A mostly helical protein surface that mixes greasy side chains with polar and charged ones poses a double problem: a binder must cover the hydrophobic parts without burying polar groups that have no partner. An antibody Fv faced such a site on the phage gp6-like head-tail connector protein from Eubacteriales. All structures and binding outcomes here were computed, not measured.

Target sequence: MDKQKVKEYLRVDFDEDDGIIEQMMAAAENYIIAAVGKYDSSNEKANMLFMALVQDLYDNRTLMVTEQQKKRMSYTFGSIILQLQLQYEEVT

Starting Fv: VH: QVQLQQSGPRLVRPSQTLSLTCAISGDSISKSKSALSWIRQSPSRGLEWLGRTSVKNKSRDDYAVSVKSRITVNPDTSRNQFTLQLNSVTPEDTALYYCARLVLLDDEDNVLTEYWGQGTLVTVSS VL: QSALTQPASVSGSPGQSITISCTGTSSDIELGDLISWYQQHPDKAPKVLLYEVSKRPSGVSSRFSGSKSGNTASLTISGLQAEDQADYHCSSGAIDEGQVFGGGTKLTVL

Numbering is sequential along each chain, not by an antibody scheme. Binder residues are marked VH or VL, and all others belong to the target. Each variant was compared with the parent, the best design up to that point.

VL E97G removed a CDR-L3 glutamate side chain that only grazed Lys71. Predicted binding was essentially unchanged relative to the parent. The glycine made no lasting contact, and VL Ile95 came away from Leu82. The glutamate apparently contributed little in this setting.

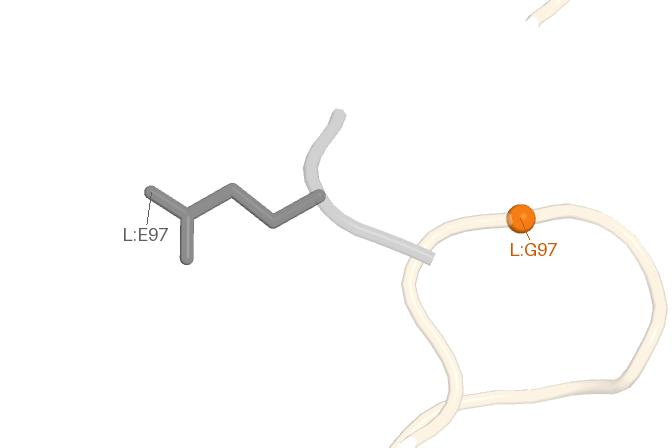
VL E97G, with the parent overlaid on the new pose, the old side chain gray and the new residue orange; target residues, blue in close-ups, are too distant to appear. Each close-up shows one of several predicted models, with close polar atoms joined by dashes; the discussion ignores those that don't recur across predictions.

VL E97W replaced the same glutamate near Lys71 with a bulky tryptophan. According to the prediction, this variant bound about as well as the parent. The ring found no stable partner, although VH Arg60 gained packing against target Ala35. With both size extremes tolerated, the position seemed to matter little.

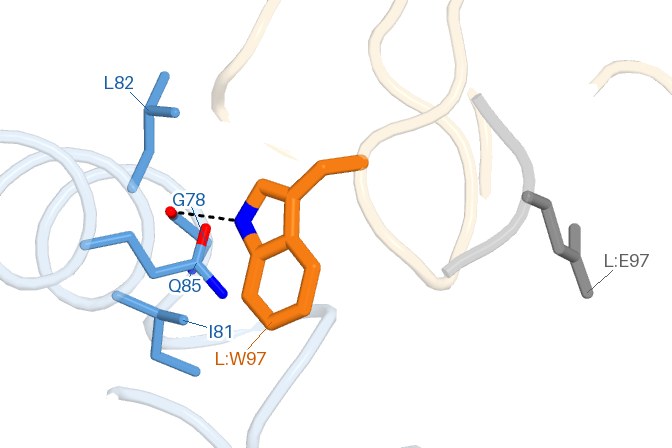
VL E97W, with the parent overlaid on the new pose, beside target Gly78, Ile81, Leu82 and Gln85.

VH D107R reversed the charge of a CDR-H3 aspartate that lay against Gln87 and hydrogen-bonded to Lys45 through its backbone. The computed verdict was that binding worsened. The variant could not be placed reliably, so repulsion between the arginine and Lys45 remained only a plausible explanation.

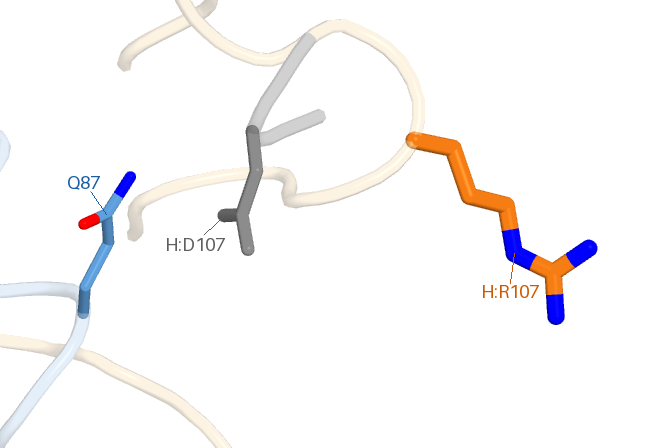
VH D107R, overlaid on the parent's pose, beside target Gln87.

VL D33E lengthened a CDR-L1 aspartate that rested on Ser79 and hydrogen-bonded to that residue's backbone. Modelled binding held roughly steady. The pose was uncertain, however, leaving it unclear whether the longer side chain, with its conserved charge, kept the bond.

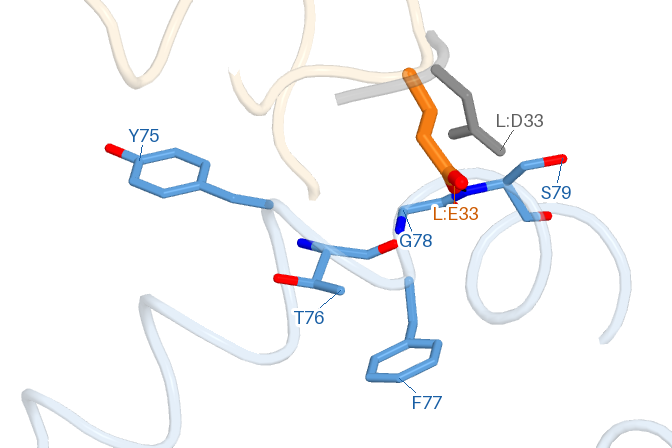
VL D33E beside the target stretch from Tyr75 to Ser79.

VL L31A shortened a CDR-L1 leucine that leaned on Tyr75. Predicted binding weakened relative to the parent. No dependable pose emerged, but an alanine may have covered too little of the tyrosine ring in this parent.

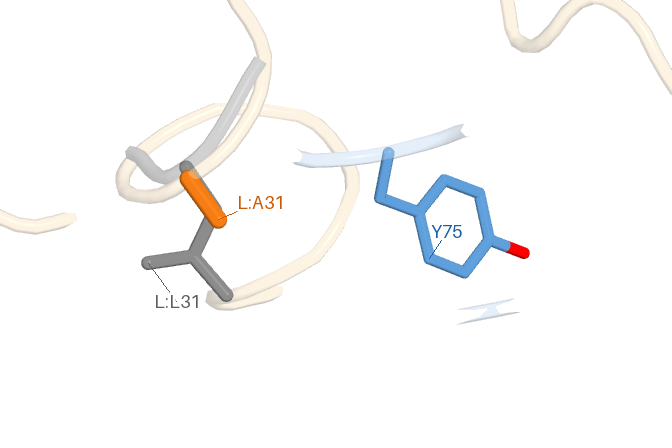
VL L31A beside target Tyr75.

VL S27R put arginine in place of a CDR-L1 serine that also touched Tyr75. The variant was predicted to bind much like the parent. The arginine kept the packing and added a hydrogen bond to Tyr75, but brought its positive charge near Lys71, while VH Val55 lost a backbone hydrogen bond to Glu89. Gains and costs may have cancelled, and the starting design remained the parent.

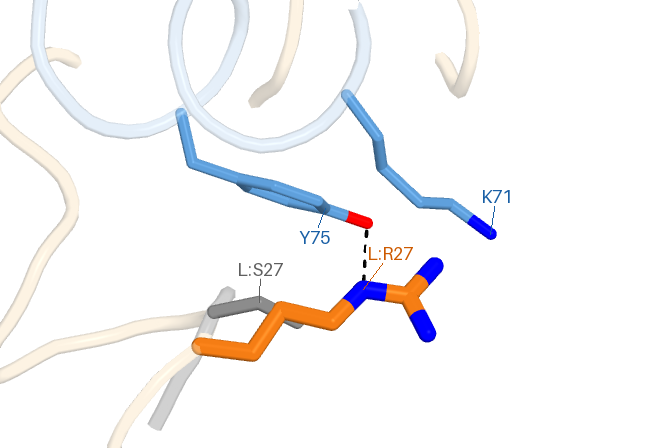
VL S27R beside target Lys71 and Tyr75.

VL I95A trimmed a CDR-L3 isoleucine that packed against Ile81, Leu82 and Gln85. The computed verdict was improved binding, and this variant became the parent. Of those three contacts the alanine kept only Ile81, but its backbone now hydrogen-bonded to Ser74, as did that of VL Asp96. VH Arg60 also gained contact with target Ala35. Removing a branched side chain probably let the loop's main chain approach the helix.

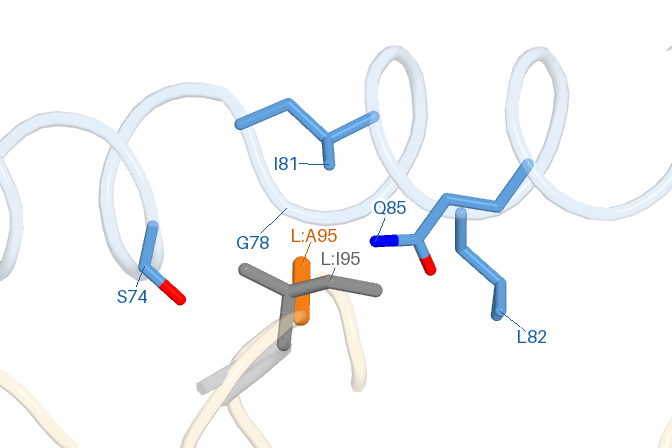
VL I95A among target Ser74, Gly78, Ile81, Leu82 and Gln85.

VH A35V enlarged a CDR-H1 alanine that just reached Leu86. Modelled binding stayed about level with the parent. The valine only brushed Leu82 and Leu86. Elsewhere, hydrogen bonds formed to the backbones of Val36 and Gly78, while one to Glu89 and some packing on target Ala35 and Leu82 disappeared, suggesting an even exchange.

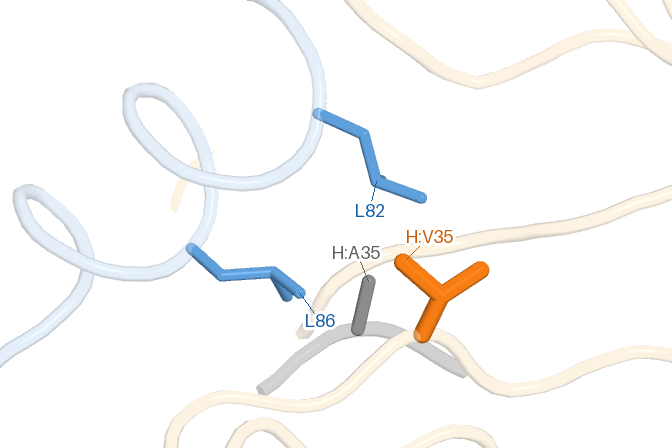
VH A35V beside target Leu82 and Leu86.

VL D33Y placed an aromatic ring where the aspartate bonded to the Ser79 backbone. Predicted binding weakened greatly relative to the parent, and no trustworthy pose was obtained. Since glutamate had been tolerated, the likely causes were loss of the carboxylate, excess bulk against the helix, or both.

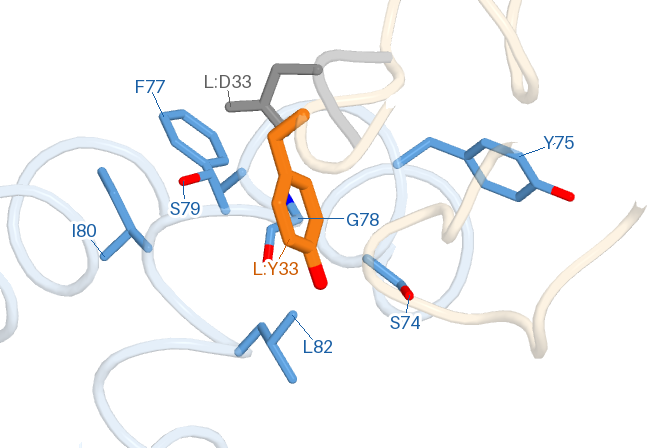
VL D33Y, overlaid on the parent's pose, near target Tyr75, Gly78, Ser79 and Leu82.

VL D96Y replaced a CDR-L3 aspartate that hydrogen-bonded to Ser74 through both backbone and side chain. According to the prediction, the variant bound about as well as the parent. The tyrosine packed against target Tyr31, Ala35 and Ser74, but those hydrogen bonds were lost, along with one from VL Ala95 to Ser74 and a salt bridge between VL Glu97 and Lys71. The new packing seemingly only repaid the polar losses.

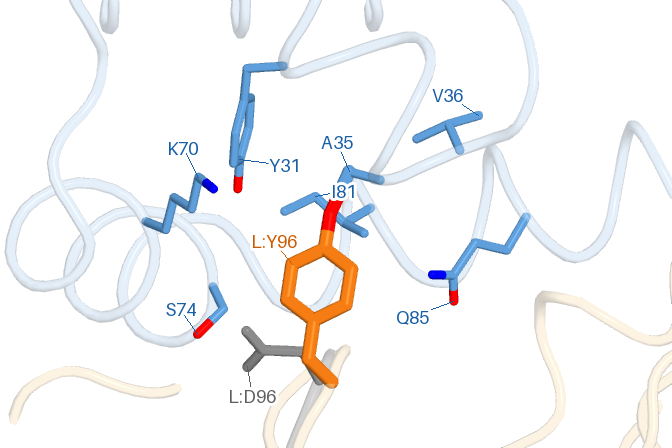
VL D96Y near target Tyr31, Ala35, Ser74 and Ile81.

VL L31E introduced a charge at the leucine, which in this parent only skimmed Tyr75 and Thr76. The computed verdict was little change in binding. The glutamate skimmed the same residues, while VL Ala95 gained contact with Gly78 and CDR-L3 lost some backbone bonding to Ser74. Glutamate's longer chain may have supplied what alanine could not, or the position may have mattered less in this parent.

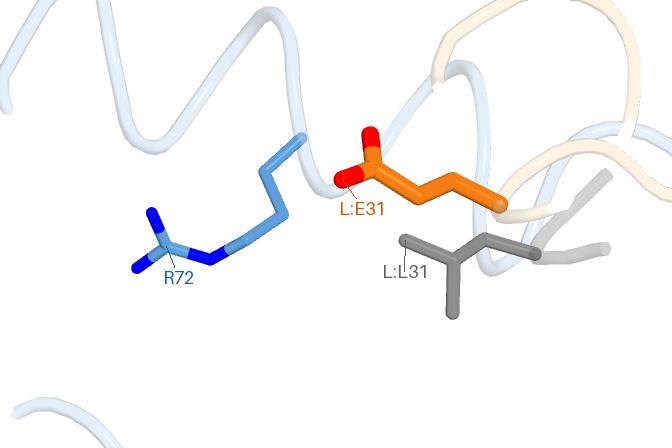
VL L31E beside target Arg72.

VL G32S added a small side chain to a CDR-L1 glycine at the fringe of Tyr75. Modelled binding held about steady. The serine likewise hardly met the ring, and CDR-L3 again lost some backbone bonding to Ser74. Serine was probably too short to add useful contact.

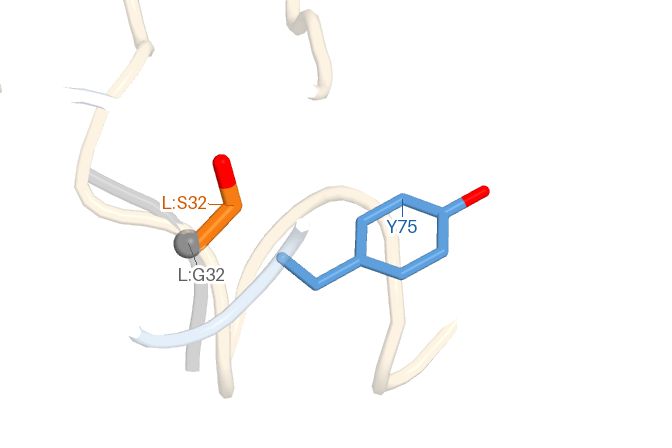
VL G32S beside target Tyr75.

VL G32R gave the same glycine near Tyr75 a long, positively charged side chain. Predicted binding improved greatly, and the substitution joined VL I95A in the parent. The arginine packed against Tyr75, and VL Asp33 gained a main-chain hydrogen bond with that residue's backbone. VH packing shifted, with VH Leu104 reaching Gln83 and VH Leu102 leaving Leu82, among other changes. Arginine can lay its chain and flat guanidinium group along an aromatic ring, which may have anchored the loop as serine could not.

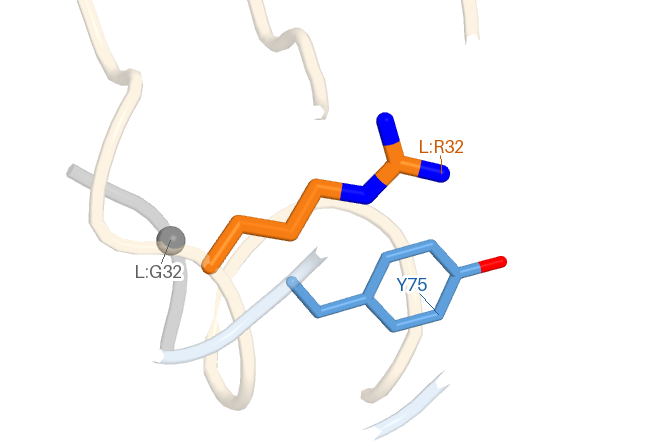
VL G32R beside target Tyr75.

VL D33S shortened and neutralized the aspartate, which now lay against Thr76, Phe77 and Gly78 and hydrogen-bonded to the backbones of Tyr75, Gly78 and Ser79. The variant was predicted to bind far worse than the parent, and its pose was unresolved. Small serine and large tyrosine had both been costly, whereas glutamate had not, pointing to a need for a carboxylate that can accept hydrogen bonds from backbone amides.

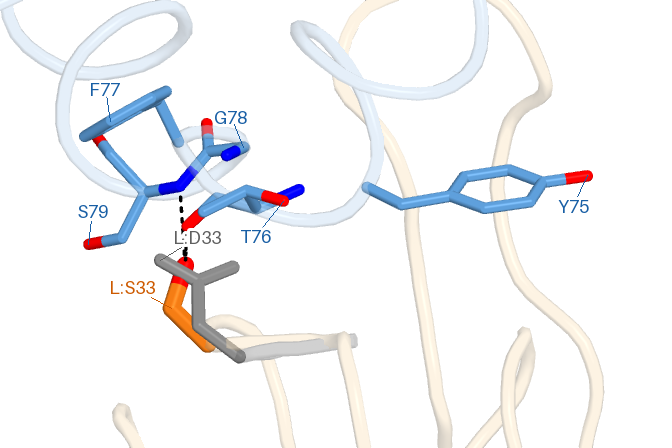
VL D33S beside the target stretch from Tyr75 to Ser79.

VH N110Y replaced a CDR-H3 asparagine that hydrogen-bonded to Lys45 and sat against Gln83. The computed verdict was much poorer binding. Without a reliable pose the cause was uncertain, but a rigid ring may not have fitted where the compact amide reached the lysine.

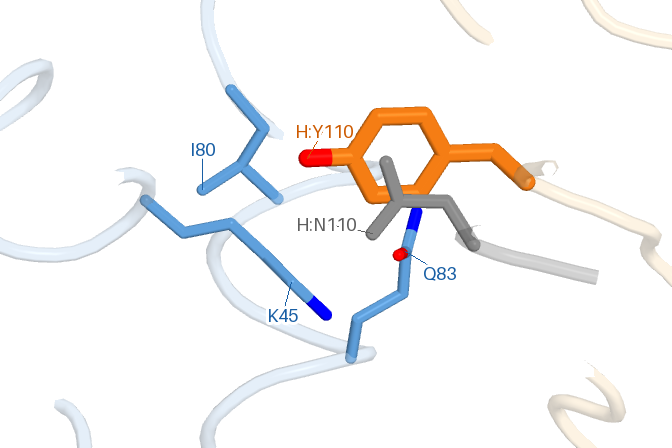
VH N110Y, overlaid on the parent's pose, near target Lys45, Ile80 and Gln83.

VH S54F exchanged a CDR-H2 serine, hydrogen-bonded to Glu89, for phenylalanine. Modelled binding improved over the parent, and the substitution was carried forward. The ring settled against Leu82, Gln85 and Leu86. VH Lys56 gained a salt bridge with Glu89 and traded packing on Glu90 for a main-chain hydrogen bond, while VH Asn57 bonded to the Val36 backbone. Covering the leucines, together with these adjustments, probably outweighed the serine's lost bond.

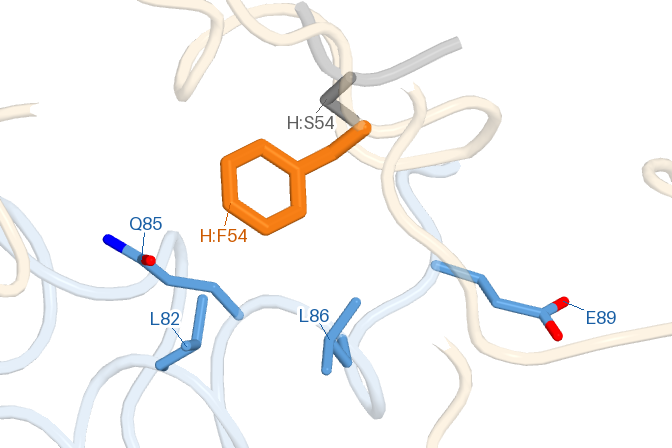
VH S54F among target Leu82, Gln85, Leu86 and Glu89.

VL L34Q put a polar amide in place of a CDR-L1 leucine lying over Gly78 and Ser79. Predicted binding weakened sharply relative to the parent. The glutamine touched the same residues, so local contacts did not explain the drop. Farther away, VH Phe54 moved off Leu82 and Leu86 toward Glu89, and VH Lys56 lost its salt bridge, although VH Lys33 gained one with Glu90. That rearrangement, or the cost of burying an unpaired amide, may have been responsible.

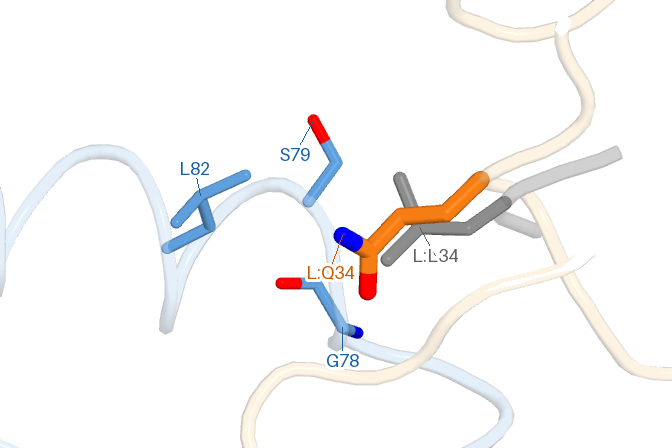
VL L34Q beside target Gly78, Ser79 and Leu82.

The highest-ranked design combined VL I95A, VL G32R and VH S54F. It was predicted to bind far better than the starting Fv, and its interface was modelled with confidence.

Final Fv: VH: QVQLQQSGPRLVRPSQTLSLTCAISGDSISKSKSALSWIRQSPSRGLEWLGRTFVKNKSRDDYAVSVKSRITVNPDTSRNQFTLQLNSVTPEDTALYYCARLVLLDDEDNVLTEYWGQGTLVTVSS VL: QSALTQPASVSGSPGQSITISCTGTSSDIELRDLISWYQQHPDKAPKVLLYEVSKRPSGVSSRFSGSKSGNTASLTISGLQAEDQADYHCSSGAADEGQVFGGGTKLTVL

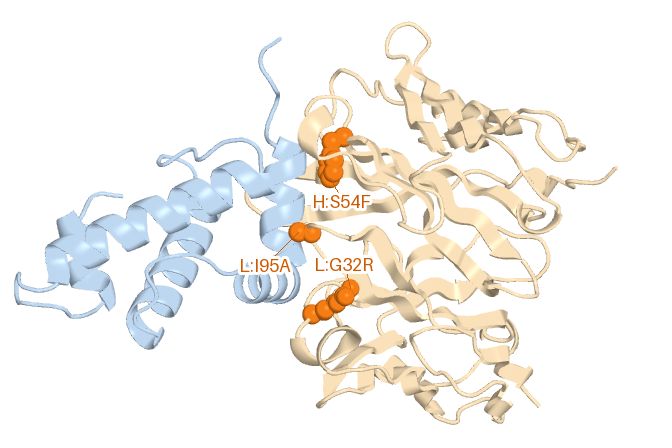
The whole final complex, with the target pale blue, the binder pale orange and the side chains that differ from the start as orange spheres.

Overall, the predictions favored a close VL fit along the target from Ser74 to Ser79. This meant arginine at VL 32 against Tyr75, a carboxylate at VL 33 facing the Gly78 and Ser79 backbone, nonpolar leucine at VL 34, and a small alanine at VL 95, where the main chain met Ser74. In VH, they favored an aromatic ring at position 54 over Leu82 and Leu86, a patch also covered by VH Leu102, with VH Leu104 alongside. Near Lys45, they preferred the compact polar residues VH Asp107 and VH Asn110.

The predictions argued against removing the acid at VL 33, placing a polar amide at VL 34, reversing the charge at VH 107, putting a bulky ring at VH 110 or, at least in the starting design, cutting VL 31 down to alanine. The substitutions tried at VL 27, VL 96, VL 97 and VH 35 made little predicted difference, even when they added contacts, so each new contact had to be weighed against what it displaced.